# Editing an antibody Fv against the PGDYG protein

The target is the PGDYG protein of Roseateles asaccharophilus.

Target sequence: MSGPPVPLRFRARAEAGFVLSPAQYPALRRVRKRPVEVMVEPVLRPLQLQTPEGPLQLLPGDVILDDGDGRRWGMSRAQLMRRYDCLDPSGQRWRSRPLQAQALQPAQAFEVQLFLHQSALLQGQPDDWLLDYGDGSLGVVAGDVFALSYEILEESV

Starting Fv, with heavy chain (HC) and light chain (LC) each numbered sequentially: VH: QVQLQQSAAELARPGASVKMSCKASGYDVTSNSMHWVKQRPGQGLEWIGYIDIVEGDAEYNQNFKDKTTLTADKSSSTAYMQLNSLTSEDSAVYYCARFRYRYGLDYWGQGTLVTVSA VL: DIVLTQSPASLAVSLGQRATISCRASESVILFDISKMNWFQQTPGQPPKLLIYGASNLYSGVPARFSGSGSGTDFSLNIHPMEEDDTAMYFCQQSRNTPVTFGGGTKLEIK

Predicted complex (target, then binder):
Amino acid sequence: MSGPPVPLRFRARAEAGFVLSPAQYPALRRVRKRPVEVMVEPVLRPLQLQTPEGPLQLLPGDVILDDGDGRRWGMSRAQLMRRYDCLDPSGQRWRSRPLQAQALQPAQAFEVQLFLHQSALLQGQPDDWLLDYGDGSLGVVAGDVFALSYEILEESV
Amino acid sequence: QVQLQQSAAELARPGASVKMSCKASGYDVTSNSMHWVKQRPGQGLEWIGYIDIVEGDAEYNQNFKDKTTLTADKSSSTAYMQLNSLTSEDSAVYYCARFRYRYGLDYWGQGTLVTVSA
Amino acid sequence: DIVLTQSPASLAVSLGQRATISCRASESVILFDISKMNWFQQTPGQPPKLLIYGASNLYSGVPARFSGSGSGTDFSLNIHPMEEDDTAMYFCQQSRNTPVTFGGGTKLEIK
């Protein structure tokens, strides 16, 4: 093949569980989400949310999260309720739960194919982190956001 | 086992202040806001507001904004409510309750009776 | 503020019969296609206890003789069959908007 190398690509799955195997990716790290407060807005009509990692298609029933620092992203309502606790009765203020995930910093450009939005292909830069949430979903988190949002866990052998 | 243990009944004079507590145990208090509700004898229930025990941020029913102050101590999992400038209209039972998005106010403390008399 | 109007204010029902309590909201309490309407029971000297959440969902540990129905603005709590332990005050409560509001209550007694 005389073309450029195939980019590093990861694919989310419909089935629950971790997508990435430590045997295949020995550089995987266990991480815990730090408490982050967000404002949540419901998606009432189909829309496309522009993110630094690429466009994300959102459907009615999904949500948009806003961290108050100009960062916005989307997820399903089921993902919101799994990953966040609601603080106010009107459903606008939420705080992340300290759930554990797996994370990989590939140190090169990479792509992530989302399952629920098959046209959504996220772009990761060399300093970005690939997050494996353990529910079949994957995400891309910028390196500076990862440092603020996640704690790397250590285990004794 | 979830518990919301409220402080003992208060007897106070008009113009005084009282501060009551609600100590949470048996669940992760960082996952839920703590709400306060007033019930006067023979009257309905009035929502006072809530506090986020983690950050100490509170939101108030406008009718109680000048009457009440909500605070919290994260390390002891305890929420506090202070009532200021007491009048006979403040004589009531005051409940704390945890909020969960799916269920609403699904667990309540036993209540603190406040009696204001000259 | 969303005003909740309960009716009747008082109700006496024979053992084994059906009790029905109504709650009307001054505006829709729907959020994400879910009615944010809850029902509580309160016996004298006790805090309120959650019976029904989301208009029709039975809270854990609540007997199946309790049921809720309705959507938007008009809601009902049903108790069938009526038992002695059901003598209490009953309140509807909305959490669609702050301030959170409660209905005026219905006193339910054995006839």
């Amino acid at each position: 093949m005389s073309g450029p190398p195939v980019p590093l690509r990861f694919r989310a799955r419909a089935e629950a569980g971790f997508v990435l195997s430590p045997a295949q990716y020995p550089a995987l790290r266990r991480v815990r989400k730090r408490p982050v407060e967000v404002m949540v807005e419901p998606v009432l009509r189909p829309l496309q949310l522009q993110t630094p990692e690429g466009p994300l298609q959102l459907l009615p029933g999904d949500v948009i999260l806003d961290d108050g620092d100009g960062r916005r992203w989307g997820m399903s309502r089921a993902q919101l309720m799994r990953r966040y606790d609601c603080l106010d009765p009107s459903g606008q203020r939420w705080r992340s739960r300290p759930l554990q995930a797996q994370a990989l910093q590939p140190a090169q450009a990479f792509e992530v194919q989302l399952f629920l939005h098959q046209s959504a292909l996220l772009q990761g830069q060399p300093d970005d982190w690939l997050l494996d949430y353990g529910d079949g979903s994957l995400g891309v988190v910028a390196g500076d956001v990862f440092a603020l949002s996640y704690e790397i866990l250590e285990e004794s052998v | 086992q979830v518990q919301l243990q409220q402080s003992a009944a208060e007897l106070a004079r008009p113009g005084a202040s009282v501060k009551m507590s609600c100590k949470a145990s048996g669940y992760d208090v960082t996952s839920n806001s703590m709400h306060w509700v007033k019930q006067r004898p023979g009257q309905g229930l009035e929502w006072i507001g809530y506090i986020d025990i983690v950050e100490g941020d509170a939101e108030y029913n406008q009718n109680f904004k000048d009457k009440t102050t909500l605070t919290a101590d994260k390390s002891s999992s305890t929420a506090y409510m202070q009532l200021n400038s007491l009048t006979s209209e403040d004589s009531a039972v005051y409940y704390c309750a945890r909020f969960r998005y799916r269920y609403g106010l699904d667990y309540w403390g036993q209540g603190t009776l406040v009696t204001v008399s000259a | 503020d969303i005003v909740l109007t309960q009716s009747p204010a008082s109700l006496a029902v024979s053992l084994g019969q059906r009790a029905t309590i109504s709650c009307r909201a001054s505006e829709s309490v729907i959020l994400f296609d879910i009615s944010k309407m809850n029902w509580f029971q309160q016996t004298p000297g006790q805090p309120p206890k959650l019976l029904i959440y989301g208009a029709s969902n039975l809270y854990s540990g609540v007997p199946a003789r309790f049921s809720g129905s309705g959507s938007g603005t008009d809601f009902s709590l049903n108790i069938h069959p009526m038992e002695e332990d059901d003598t209490a005050m009953y309140f509807c409560q909305q959490s669609r908007n702050t301030p959170v509001t409660f209905g005026g209550g219905t006193k339910l007694e054995i006839k």

Every structure and binding outcome here is a computed prediction, not a measurement.

## HC Y50I/LC I34L

HC Tyr50 packs against target Asp88 and Pro89 and hydrogen-bonds to Arg93, while LC Ile34 only grazes target Arg77. Basically, Y50I/I34L pushes predicted binding sharply downward from the starting design, which remains the incumbent.

The variant has no reliable bound model. Losing tyrosine's ring and hydroxyl is the likelier cause, though the LC edit may contribute.

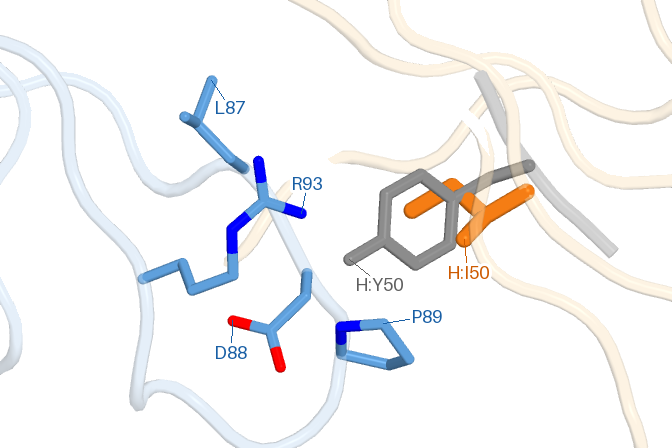
HC Y50I near target Asp88, Pro89 and Arg93, with the old side chain gray, the new one orange and target residues blue. Each close-up shows one of several predicted models, with close polar atoms joined by dashes; the discussion ignores those that don't recur across predictions.

## HC T30W/E55H

HC Thr30 makes a backbone hydrogen bond to target Arg95, and HC Glu55 brushes target Glu37. With T30W/E55H in place, predicted binding is weaker than for the incumbent, which stays.

The variant's placement is uncertain. Tryptophan's bulk could shift the bonded backbone, or removing an acid could reduce attraction to the target's arginines.

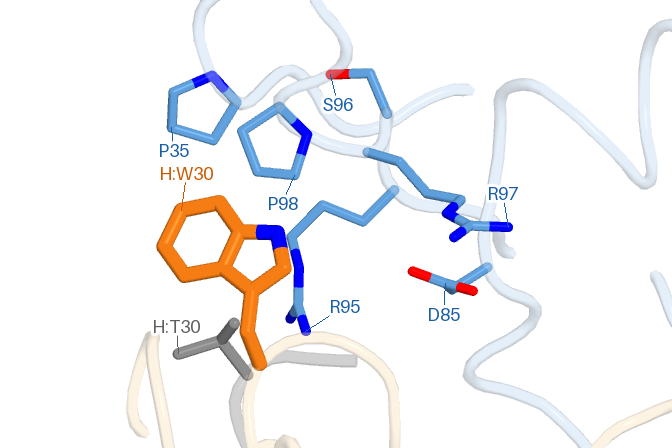
HC T30W near target Asp85, Arg95 and Pro98.

## HC H35K

HC His35 rests against Pro89 in a target loop. Status of H35K: predicted affinity greatly diminished versus the incumbent, so histidine stays.

No dependable complex emerges, but this lone edit implicates position 35 directly. A compact ring probably suits the nonpolar proline better than a flexible lysine, whose charge is costly to bury.

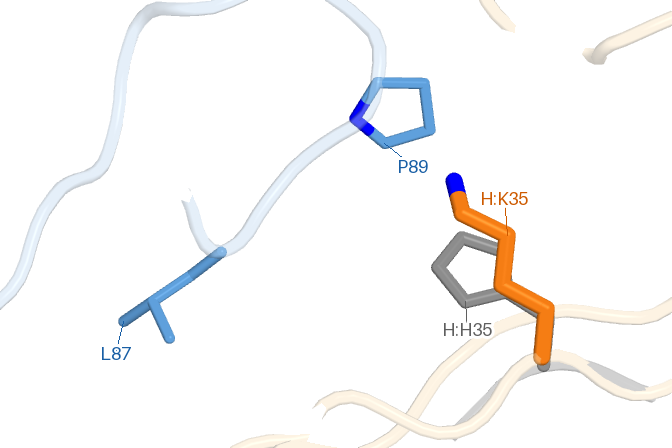
HC H35K, laid onto the earlier design's pose, near target Leu87 and Pro89.

## HC S33T

HC Ser33 hydrogen-bonds to the backbone of target Leu87. Against the target, the S33T variant is predicted to perform better than the incumbent, and replaces it.

Thr33 keeps the bond and also packs against Leu87. Its extra methyl group likely adds nonpolar contact while leaving the hydroxyl in position.

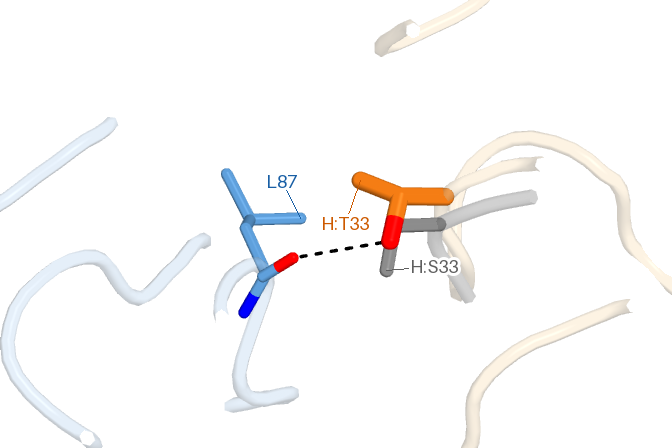
HC S33T beside target Leu87.

## HC D57E/F99M

HC Asp57 lies near the similarly charged target Glu37, and HC Phe99 presses against target Asp88 and Pro89. D57E/F99M is likely, by prediction, very detrimental to binding relative to the incumbent, and is dropped.

The modelled binding mode is unreliable. Methionine may be a poor substitute for a flat ring against proline, and the longer glutamate could worsen charge repulsion.

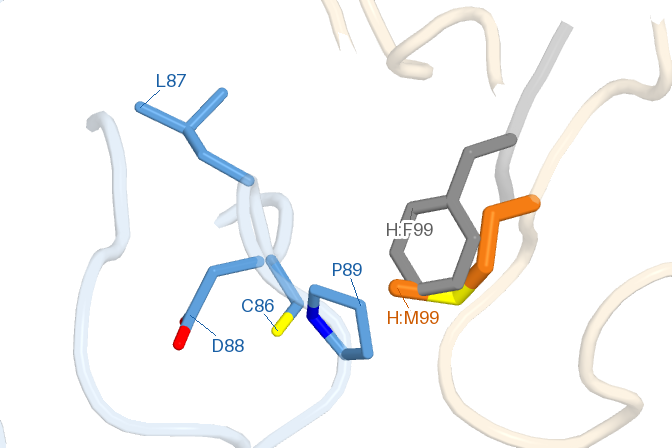
HC F99M near target Cys86, Asp88 and Pro89.

## HC T33I

HC Thr33 both packs against target Leu87 and bonds to its backbone. As long as T33I is included, the binder is expected to fall far short of the incumbent, so threonine stays.

No convincing pose results. Isoleucine is branched like threonine but larger and without a hydroxyl, suggesting that this site needs the hydrogen bond, a small side chain, or both.

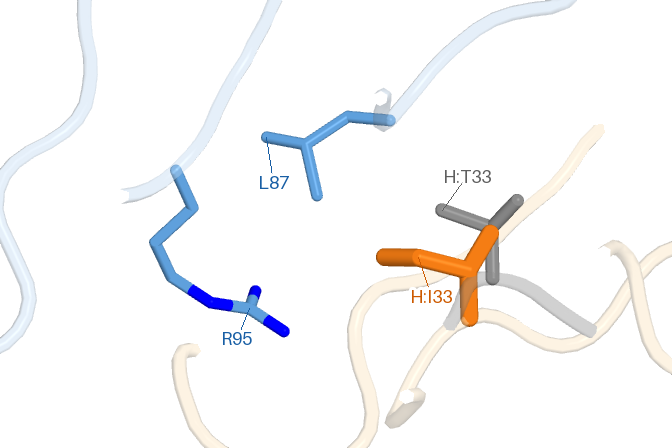
HC T33I near target Leu87 and Arg95.

## HC D52G/LC V100L

HC Asp52 forms salt bridges with target Arg93 and Arg95, despite sitting near Glu37. LC Val100 contacts target Pro89. Basically, D52G/V100L drives predicted binding far below the incumbent's, and neither edit is kept.

The complex cannot be modelled with confidence. Glycine gives up the salt bridges and may loosen its loop, while leucine could crowd Pro89.

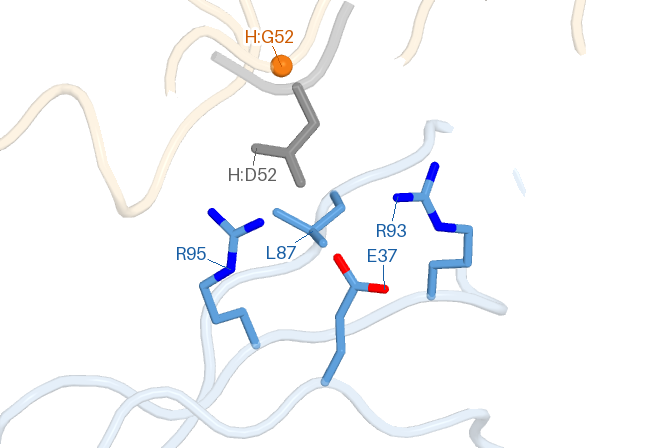
HC D52G near target Glu37, Arg93 and Arg95.

## LC F32W/P99S

LC Phe32 packs against target Pro42, Val63 and Arg77, with a backbone hydrogen bond to that arginine. LC Pro99 has no lasting target contact. With F32W/P99S in place, predicted binding is stronger than for the incumbent, and both edits carry forward.

Trp32 loses the hydrogen bond but extends the packing to target Val40. Ser99 makes no stable contact, yet neighbouring LC Thr98 shifts from target Pro89 to packing and hydrogen bonding with Asp88, which also gains a bond from HC Tyr50. The larger ring may cover the hydrophobic patch better, and removing proline may let the other loop settle. Either could explain the gain.

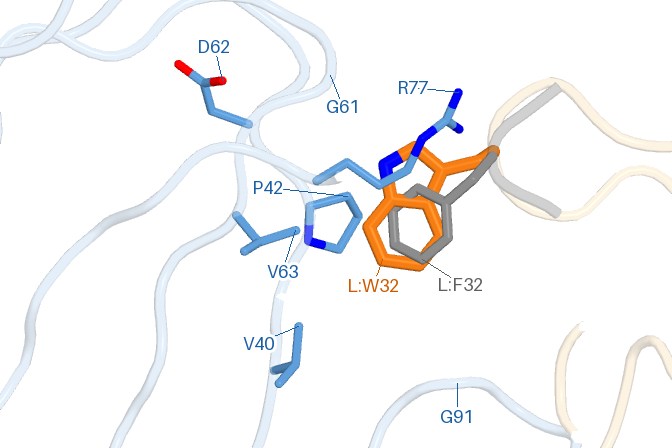
LC F32W near target Val40, Pro42, Val63 and Arg77.

## HC D52T/LC V100L

HC Asp52 now pairs with target Arg95, still near Glu37, and LC Val100 sits against target Pro89. Status of D52T/V100L: predicted affinity diminished versus the incumbent, which stands.

Thr52 trades the salt bridge for packing on target Leu87, Leu100 keeps the Pro89 contact, and HC Glu55 takes over pairing with Arg95. However, HC Thr33 loses its bond to Leu87, while HC Ser31 and Phe99 stop packing on target Asp85 and Asp88, respectively. Asp52 may help align these contacts, although both variants that remove it also carry V100L, so the effects cannot be separated.

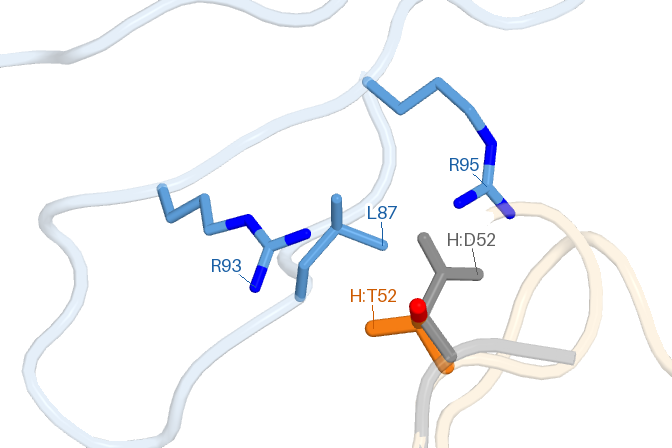
HC D52T near target Leu87, Arg93 and Arg95.

## HC S31V/Y101S

HC Ser31 touches and hydrogen-bonds to target Asp85. HC Tyr101 lies against target Met81, Cys86 and Trp94. The S31V/Y101S variant is predicted to perform far worse against the target than the incumbent, and is set aside.

It yields no trustworthy pose. Valine cannot reproduce the side-chain hydrogen bond, and serine is probably too small to cover the nonpolar surface under the tyrosine.

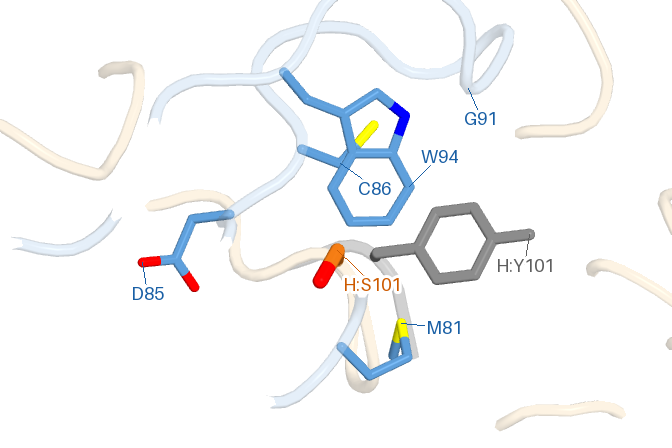
HC Y101S near target Met81, Cys86 and Trp94.

## HC T33M/LC R96Y

HC Thr33 holds target Leu87 through packing and a hydrogen bond, while LC Arg96 only skims target Pro89 and Ser90. Relative to the incumbent, T33M/R96Y is predicted to be highly detrimental to binding, and is not adopted.

The bound arrangement is unresolved. Like isoleucine, methionine adds bulk and removes the hydroxyl at position 33, which could suffice, though the new tyrosine may also interfere.

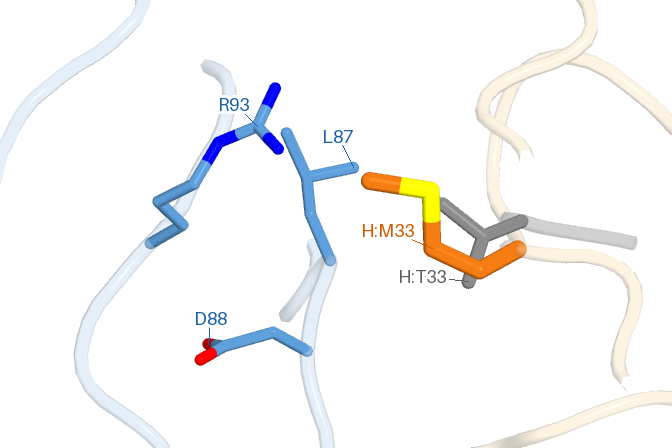
HC T33M near target Leu87, Asp88 and Arg93.

## HC Y101K/LC D33A

HC Tyr101 covers target Met81, Cys86 and Trp94, and LC Asp33 forms a salt bridge with target Arg77. As long as Y101K/D33A is included, the binder is expected to underperform the incumbent by a wide margin, so both edits are discarded.

No well-defined complex is found. Lysine brings charge to a nonpolar patch and alanine removes an ion pair, and either might be responsible.

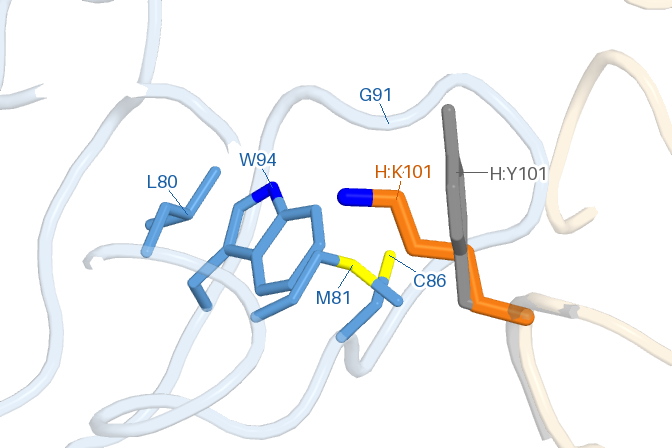
HC Y101K, laid onto the earlier design's pose, near target Met81, Cys86 and Trp94.

## HC Y101F/LC R96K

HC Tyr101 rests on target Met81, Cys86 and Trp94, and LC Arg96 lies at the fringe of target Pro89 and Ser90. Basically, Y101F/R96K pushes predicted binding upward, and this variant becomes the incumbent.

Phe101 keeps the ring's contacts and also meets target Gly91. Lys96 stays peripheral, while LC Leu31 gains packing on target Ser90. Together with the serine and lysine variants, this suggests that position 101 needs a ring but no hydroxyl. R96K may nevertheless share the credit.

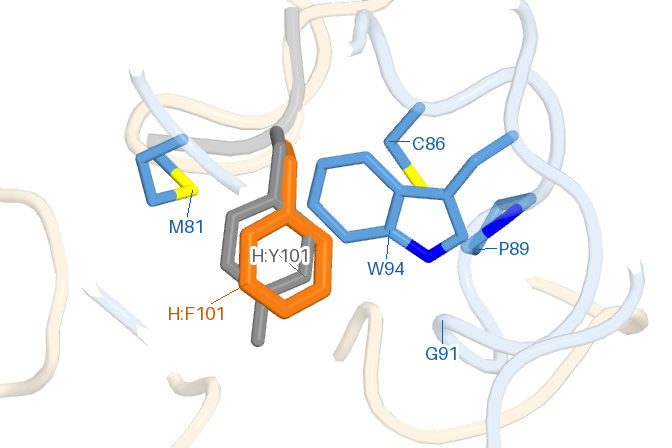
HC Y101F near target Met81, Cys86, Gly91 and Trp94.

## HC V54G/D57K

HC Val54 packs against target Arg95, and HC Asp57 sits near the acidic target Glu37. With V54G/D57K in place, predicted binding is about the same as for the incumbent, which is retained.

Gly54 hardly reaches Arg95, and Lys57 finds no consistent partner. Relieved repulsion may offset lost packing, or both positions may matter little.

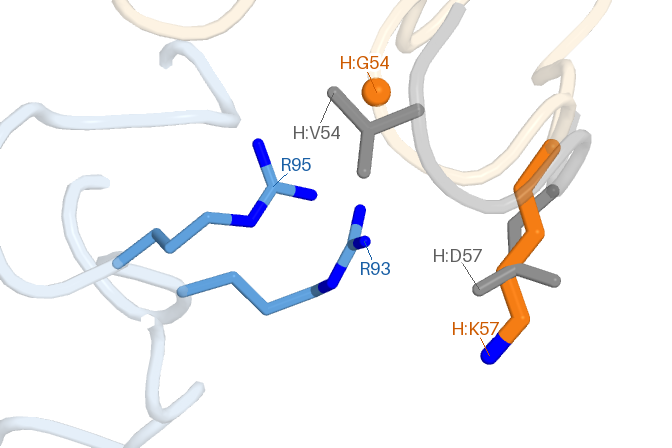
HC V54G/D57K near target Arg93 and Arg95.

## HC E55D/D57K

HC Glu55 lightly contacts target Arg95, and HC Asp57 remains close to target Glu37. Status of E55D/D57K: predicted affinity retained from the incumbent, which keeps its place.

Asp55 now lies near Glu37, and Lys57 just brushes target Arg93. One repulsion may have replaced another, but the similar results of both D57K variants suggest that position 57 tolerates either charge.

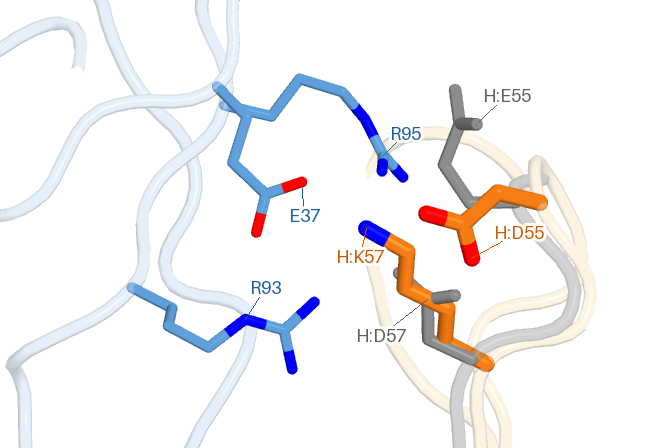
HC E55D/D57K near target Glu37, Arg93 and Arg95.

## The resulting design

The best design carries HC S33T/Y101F and LC F32W/R96K/P99S. It is predicted to bind far better than the starting Fv, with a confidently modelled interface.

Final sequence: VH: QVQLQQSAAELARPGASVKMSCKASGYDVTSNTMHWVKQRPGQGLEWIGYIDIVEGDAEYNQNFKDKTTLTADKSSSTAYMQLNSLTSEDSAVYYCARFRFRYGLDYWGQGTLVTVSA VL: DIVLTQSPASLAVSLGQRATISCRASESVILWDISKMNWFQQTPGQPPKLLIYGASNLYSGVPARFSGSGSGTDFSLNIHPMEEDDTAMYFCQQSKNTSVTFGGGTKLEIK

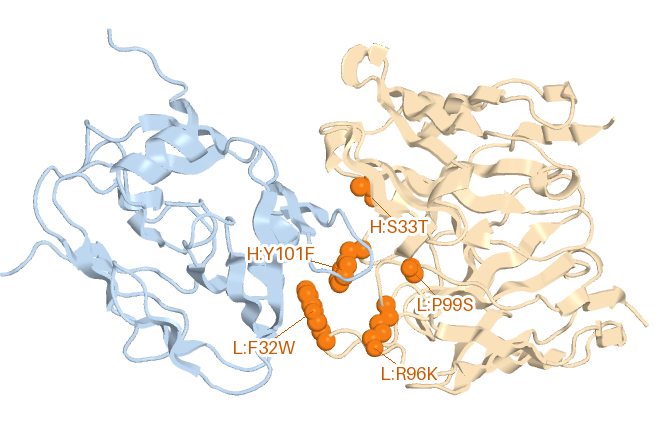
The final complex, with the target pale blue, the binder pale orange and side chains that differ from the start shown as orange spheres.

## What this target wants

The predictions favor a close fit around the target loop from Leu87 to Gly91. HC position 33 prefers threonine, which is small and both bonds to and packs against Leu87. Around target Asp88 and Pro89, the best design keeps the rings of HC His35, Tyr50 and Phe99, supported by LC Thr98 and Val100.

Flanking nonpolar patches appear to suit aromatics: phenylalanine at HC 101 against target Met81, Cys86 and Trp94, and tryptophan at LC 32 against target Val40, Pro42, Val63, Arg77 and Leu80. The favored polar pairings are HC Ser31 with target Asp85, HC Asp52 with target Arg95, and LC Asp33 with target Arg77. HC positions 54, 55 and 57 look more forgiving.

The predictions argue most directly against lysine at HC 35 and a larger, nonpolar residue at HC 33. On the less certain evidence of paired edits, they also discourage removing the interface rings or those salt bridges.